Student: How does a nanobody grip a largely helical surface where greasy side chains lie among charged ones and histidines? The target is a DUF4180 domain-containing protein from Kibdelosporangium.

Target sequence: MTDQLEHIEDVPVFVLGADGPALATENDALDLIVAAGHHGADAKWAVVPASRLCSDFFTLSTGFAGMMAQKFTSYGVGLVILGDVSGYASKPFQDWVRETNKGRHVWFARDKQHLAELLRG

Starting nanobody: QVQLVESGGGVVQPGRSLRLSCAASGFTSSYYVMGWYRQAPGKQRELVAYIFSDSDFTRYADSVKGRFTISRDNSKNTMYLQMNSLKPEDTAVYYCARSYYDGGAKWYWGQGTQVTVSS

Backbone model:
Amino acid sequence: MTDQLEHIEDVPVFVLGADGPALATENDALDLIVAAGHHGADAKWAVVPASRLCSDFFTLSTGFAGMMAQKFTSYGVGLVILGDVSGYASKPFQDWVRETNKGRHVWFARDKQHLAELLRG
Amino acid sequence: QVQLVESGGGVVQPGRSLRLSCAASGFTSSYYVMGWYRQAPGKQRELVAYIFSDSDFTRYADSVKGRFTISRDNSKNTMYLQMNSLKPEDTAVYYCARSYYDGGAKWYWGQGTQVTVSS
């Protein structure tokens, strides 16, 4: 699968392909921010398949998820993690998933239908 | 009003150097991406390099790696592109671009500066 600009509910979103190396560093996040908004997509959201994230993302104490969230928010690009993350049993992680979906900066969407629901409302 | 002004272009012989400048004004965000793009006659505009406001991270197109250096001077709101070992294939109009936040990420483009590399 390849990276694609899509329109969901008339919102431009940059969907990172499911295949490729894991996003594991601050520089990976910054590259994605450019790809989503500056370099060729002009998207308001970057959509990252959960399979493309390193294990540190799902372990909040590593700080990686917090760093990603902060960078995307600071640069004005929303972040969507796409896929089923219910298998990550950590209570702090699942609490974050629930709370962040109440905001408008970082979302967890099970699939593109769920993302469409988040974009509507 | 936001404005981006490129300067420093010109005509040079292969193997020589040029330094481009991009002065930004009217932008209010502390967080931005700036970059250089170029467009040769009959070609699509392509990325040359970009730099972030809050990081030393830079990225270069493969065709310019090792020859070009992007940098910034935040006190002057100016971005630079040092272009060494210039080749005829570097001939293009060079544009600076900058993101800014206004209810969503937006991208602004300068008017461009011509670089011509020929003997």

Tutor: It has to cover the nonpolar patch while giving polar groups partners. Initially, binder Phe52 in CDR2 rests on target Leu30, Val34 and Tyr75, while binder Asp54 and Arg59 pair with target Lys71 and Asp31. Numbering runs sequentially along each chain, not by an antibody scheme. All structures and outcomes here are computed rather than measured.

Student: Quick sanity check on G103Y: predicted gain, loss, or wash?

Tutor: A wash. Binder Gly103 in CDR3 makes a backbone hydrogen bond to target Lys44, whereas the tyrosine finds no lasting partner. The pose shifts, and binder Ser99 replaces binder Tyr37 against target His38, perhaps compensating. The start remains the running best.

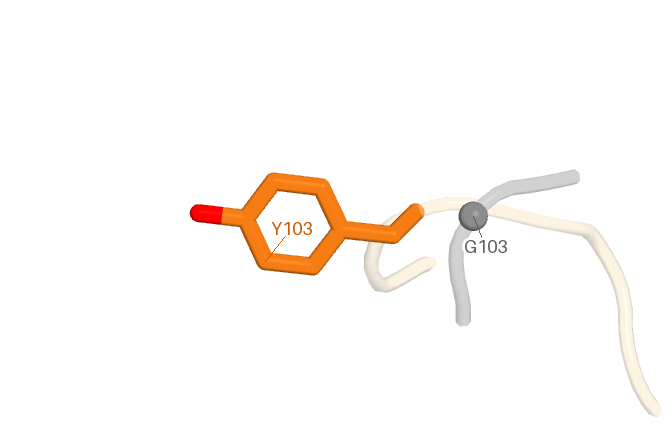
G103Y, with no target residue near enough to draw; close-ups show old side chains in gray, new ones in orange and target residues in blue. Here and below, any dashes link polar atoms that lie close in one sampled model; only those that persist from model to model count as bonds in the text.

Student: Is the variant with F52R and Y101F predicted to bind less or more avidly than the running best?

Tutor: Far less avidly. Binder Phe52 covered the nonpolar patch and binder Tyr101 lay against target Gly76; the variant has no reliable placement. Burying arginine's charge could be costly, but this round cannot separate the substitutions.

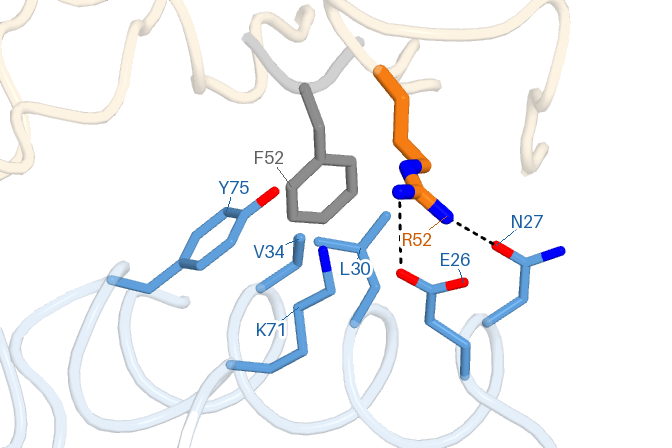
F52R beside target Leu30, Val34, Lys71 and Tyr75.

Student: In which direction do Y50M and S53Y push predicted binding?

Tutor: Downward. In CDR2, Tyr50 hydrogen-bonded to target Asp31 and leaned on target Val34, while binder Ser53 grazed target Tyr75. Methionine cannot donate that bond and tyrosine may crowd position 53, but the new pose is too uncertain to tell.

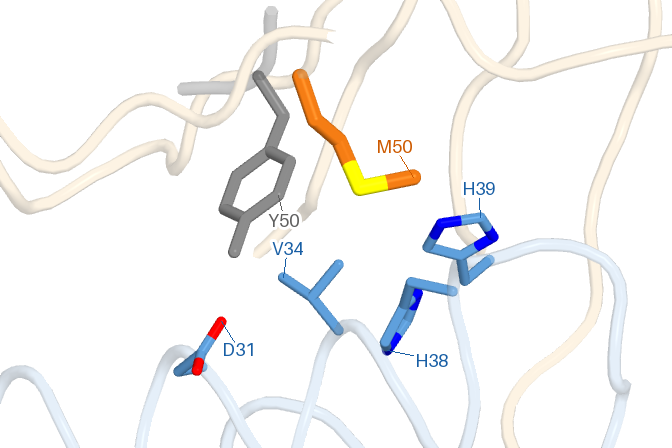
Y50M beside target Asp31, Val34, His38 and His39.

Student: Does F57Y bring about stronger predicted binding than the running best?

Tutor: Yes, much stronger in the model. This CDR2 ring still lies on target Asn27, Leu30 and Asp31, and its new hydroxyl hydrogen-bonds to that aspartate. The gain probably comes from satisfying the carboxylate without sacrificing packing. F57Y is carried forward.

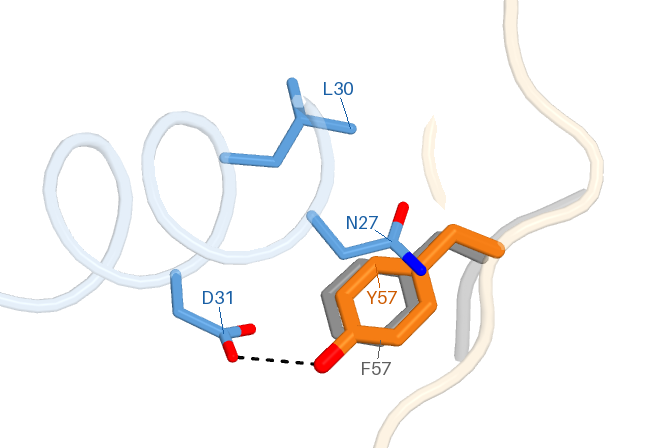
F57Y beside target Asn27, Leu30 and Asp31.

Student: And F52Y: predicted gain, loss, or wash?

Tutor: A large loss. Binder Tyr52 keeps the contacts with target Leu30, Val34 and Tyr75, even adding a hydrogen bond to that leucine's backbone. The contacts don't explain it; perhaps stripping water from a hydroxyl in this greasy spot costs more than the bond repays.

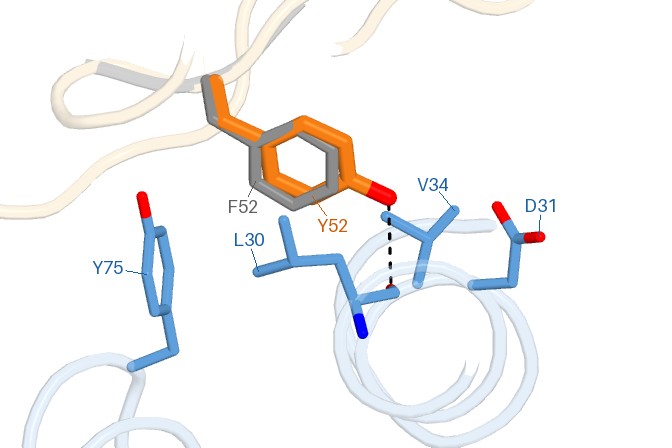
F52Y beside target Leu30, Asp31, Val34 and Tyr75.

Student: Should we expect S29Y with Y101F to bind less or more avidly?

Tutor: Far less avidly, by prediction. Binder Ser29 in CDR1 had no persistent contact, and binder Tyr101 touched target Gly76. The variant cannot be placed with confidence, and neither substitution can be blamed alone.

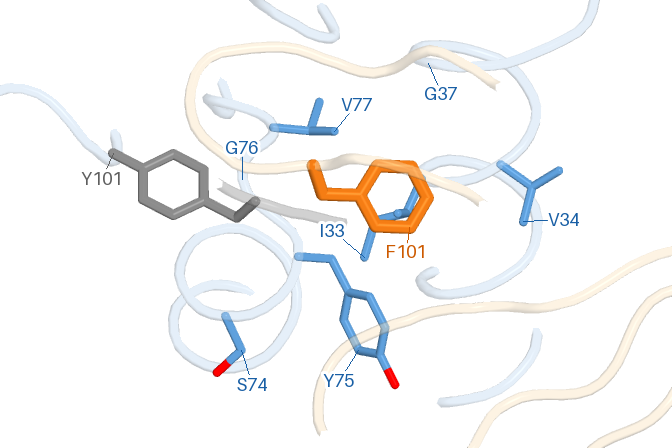
Y101F, laid onto the earlier design's pose, near target Ser74, Tyr75, Gly76 and Val77.

Student: Which way does S55Y move modelled binding?

Tutor: Downward. Binder Ser55 in CDR2 only brushed target Leu30; tyrosine lies against target Leu30 and Glu26 and hydrogen-bonds to the glutamate. Those added contacts don't account for the decline, though bulk may suit this loop poorly.

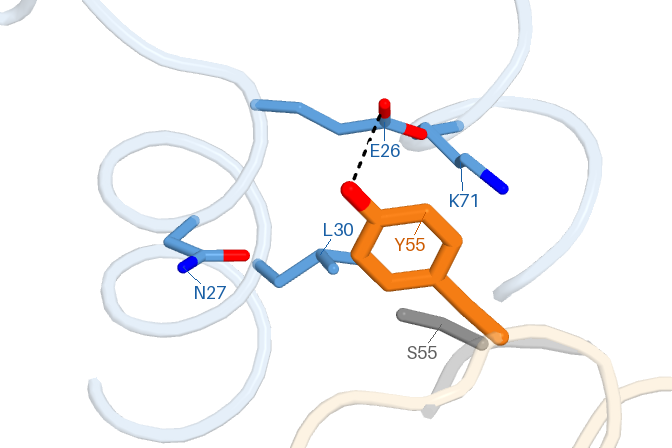
S55Y beside target Glu26, Asn27, Leu30 and Lys71.

Student: Does R59K strengthen predicted binding?

Tutor: No, it about matches the running best. Lysine in this CDR2 position preserves the salt bridge to target Asp31, suggesting that positive charge matters more than its shape. Binder Arg59 stays.

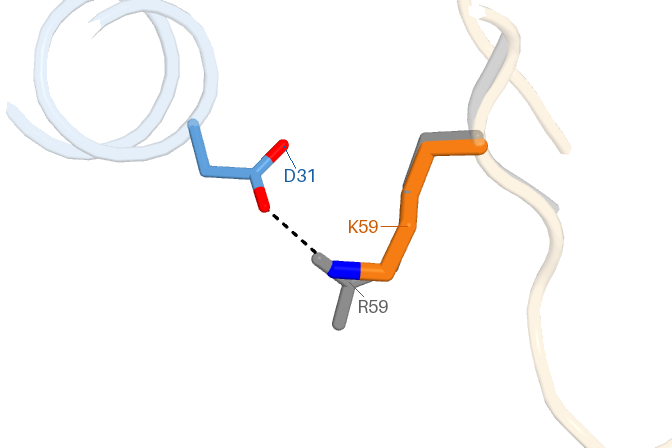
R59K beside target Asp31.

Student: A quick check on S29Y plus A105P: computed gain, loss, or wash?

Tutor: A large loss. Binder Ser29 had no regular partner, and Ala105 in CDR3 skimmed target Gly76. No dependable pose emerges. Proline might restrict the loop, but its effect isn't isolated.

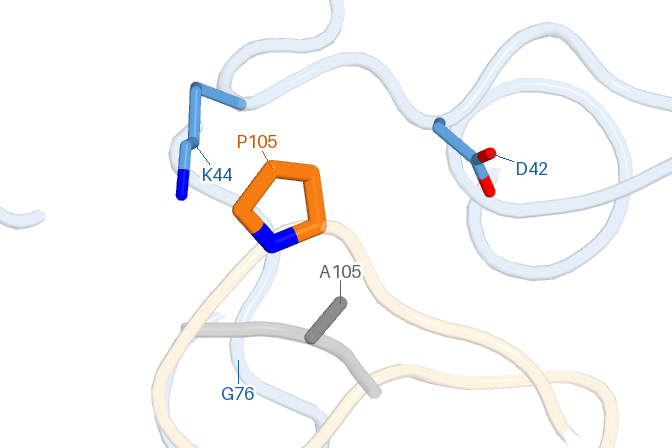
A105P, laid onto the earlier design's pose, near target Asp42, Lys44 and Gly76.

Student: Can you tell me whether Y50R with R59Y is modelled to bind less or more avidly?

Tutor: Far less avidly. Binder Tyr50 and Arg59 both engaged target Asp31, by hydrogen bond and salt bridge respectively. Exchanging them leaves no convincing pose, so the placement of ring and charge seems to matter. Arginine may also be a poor neighbour for target Val34.

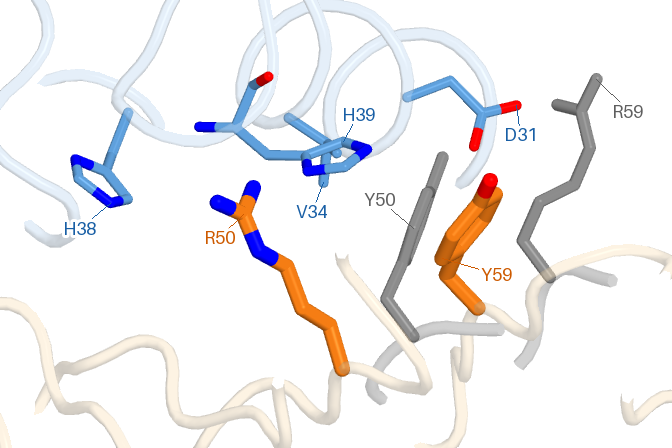
Y50R and R59Y beside target Asp31, Val34, His38 and His39.

Student: In which direction does D54W push predicted binding?

Tutor: Sharply downward. Binder Asp54 in CDR2 formed a salt bridge with target Lys71 and both touched and hydrogen-bonded to target Tyr75. The variant's placement is uncertain, but a bulky, neutral tryptophan cannot replace that charge pairing, a likely reason for the loss.

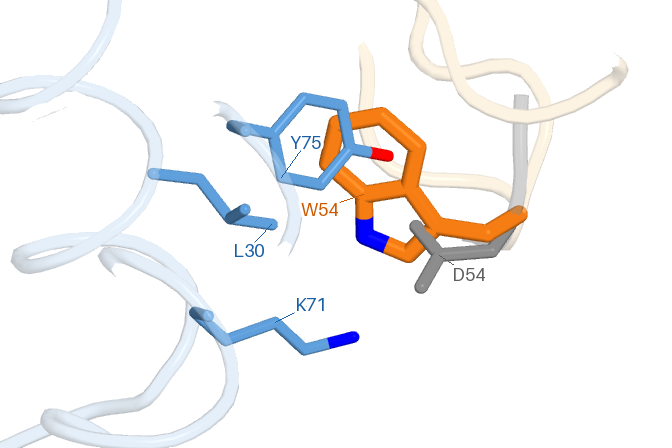
D54W, laid onto the earlier design's pose, near target Leu30, Lys71 and Tyr75.

Student: Do T58R and Y101F bring about stronger binding than the running best?

Tutor: Yes, stronger binding is predicted. Binder position 58 in CDR2 has no consistent target contact before or after, and position 101 in CDR3 loses its hold on target Gly76. The contacts don't explain the gain, and neither substitution earns sole credit. Both join F57Y in the running best.

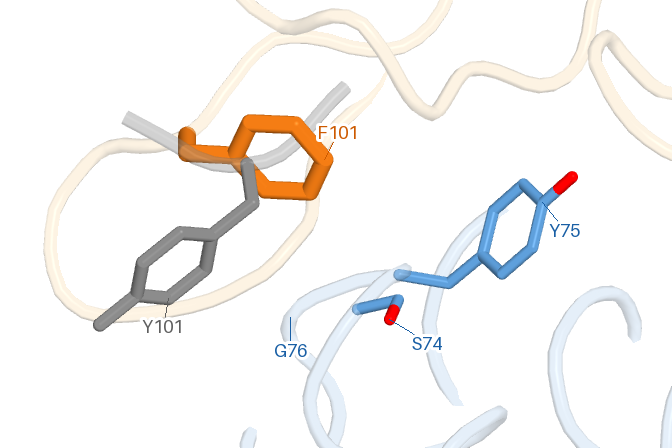
Y101F beside target Ser74, Tyr75 and Gly76.

Student: Is S99L a predicted gain, loss, or wash?

Tutor: A loss. Binder Ser99 in CDR3 grazed target His38, while leucine settles on target Gly37. Binder Ala105 and Trp107 gain hydrogen bonds to the backbone of target Ala43 and Gly37, but binder Gly103 loses its bond to target Lys44. The larger side chain may rearrange the loop unfavorably.

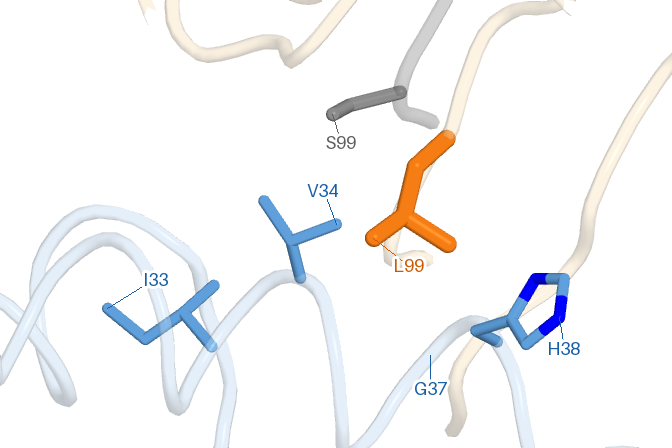
S99L beside target Ile33, Val34, Gly37 and His38.

Student: With S29Y and S99L together, is predicted binding less or more avid?

Tutor: Less avid. Binder Tyr29 reaches the backbone of target Ser74 with a hydrogen bond that serine lacked, while binder Leu99 just brushes target Ile33. Binder Trp107 again gains target Gly37, and the bond to target Lys44 again disappears, which may contribute.

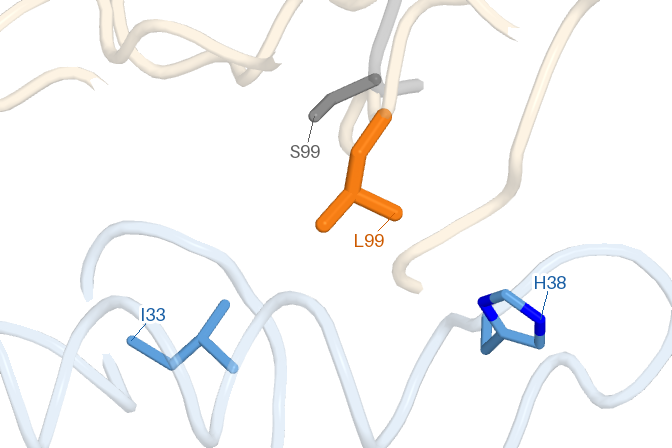
S99L beside target Ile33 and His38.

Student: Where does S29Y alone push computed binding?

Tutor: Steeply downward. Binder Ser29 had no stable contact to lose, yet tyrosine leaves the pose unresolved, so contacts offer no explanation. CDR1 may prefer a small residue here, though the milder loss alongside S99L suggests that context matters.

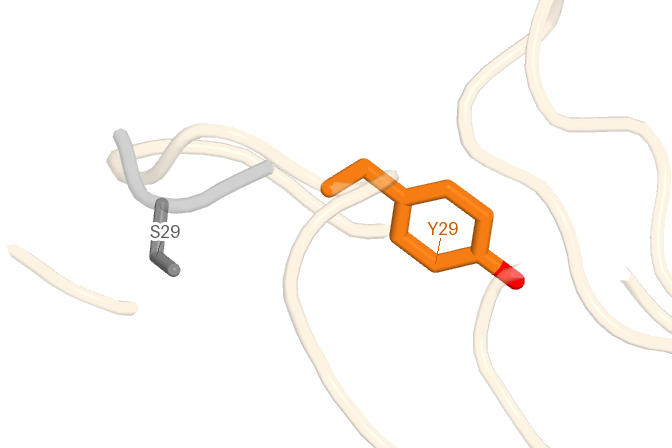
S29Y, laid onto the earlier design's pose, with no target residue near enough to draw.

Student: Does S55I yield stronger binding than the running best?

Tutor: No, predicted binding weakens greatly. Serine skimmed target Leu30, and isoleucine only skims target Leu30 and Glu26. Binder Trp107 trades packing on target His38 for Gly37, while binder Leu47 picks up that histidine. Since tyrosine also lost ground, this loop position may need a small residue.

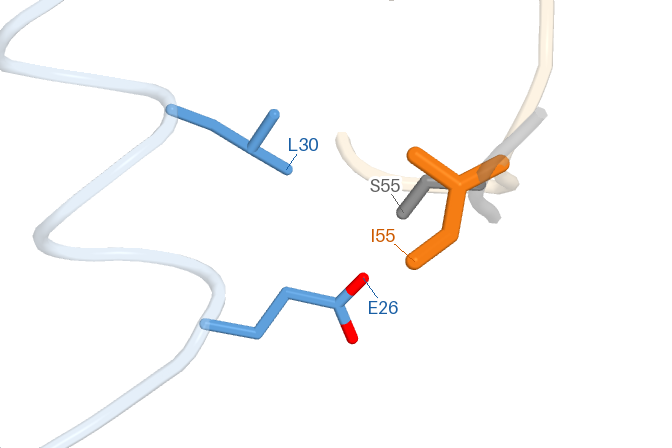
S55I beside target Glu26 and Leu30.

Student: What about S29Y plus A105P on the present running best: predicted gain, loss, or wash?

Tutor: Again a large loss. Here binder Ala105 lightly touched target residues including His38, Asp42 and Gly76; neither new side chain holds a contact. The pose shifts, binder Tyr31 leaves target Ser74 and Tyr75, and binder Gly103 releases target Lys44. Tyr29 is damaging alone, so proline's share is unknown.

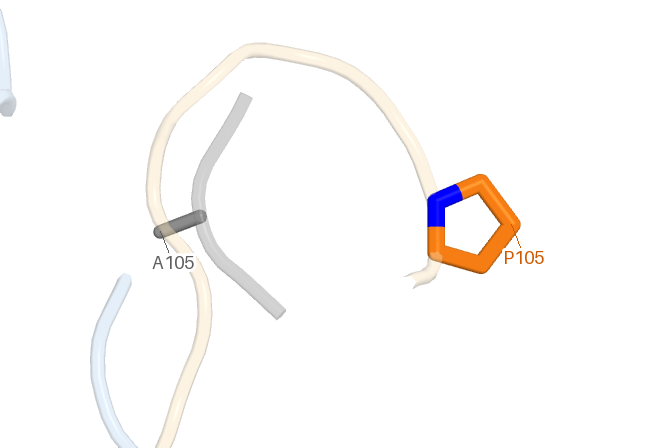
A105P, with the old binder laid onto the new pose and no target residue near enough to draw.

Student: Which design is best overall?

Tutor: The one carrying F57Y, T58R and Y101F. It is predicted to bind far better than the start, with moderate confidence in its interface.

Its sequence: QVQLVESGGGVVQPGRSLRLSCAASGFTSSYYVMGWYRQAPGKQRELVAYIFSDSDYRRYADSVKGRFTISRDNSKNTMYLQMNSLKPEDTAVYYCARSYFDGGAKWYWGQGTQVTVSS

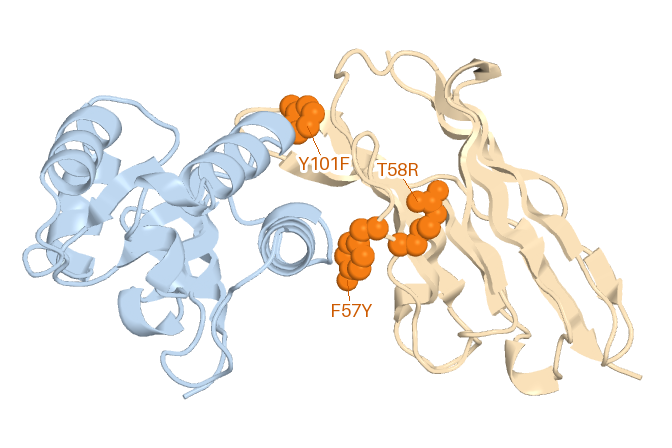
The whole final complex, with the target pale blue, the binder pale orange and side chains that differ from the start as orange spheres.

Student: So what does this target want from a binder?

Tutor: The predictions favor an interface built around CDR2. Binder Phe52 supplies a nonpolar ring for target Leu30, Val34 and Tyr75. Binder Tyr50 and Tyr57 combine packing with hydrogen bonds to target Asp31, which also pairs with arginine or lysine at binder position 59. Binder Asp54 offers a carboxylate to target Lys71 and Tyr75.

Around that core, binder Tyr31 and Val33 cover target Tyr75, binder Tyr37, Leu47 and Trp107 meet the target's His38 and His39, and binder Gly103 bonds to target Lys44. Binder Arg58 and Phe101 are favored as a pair, for unclear reasons.

The predictions argue against a hydroxyl on the binder's Phe52, disturbing its charge pairs, or putting bulky residues at its positions 29, 55 and 99, even where they add contacts.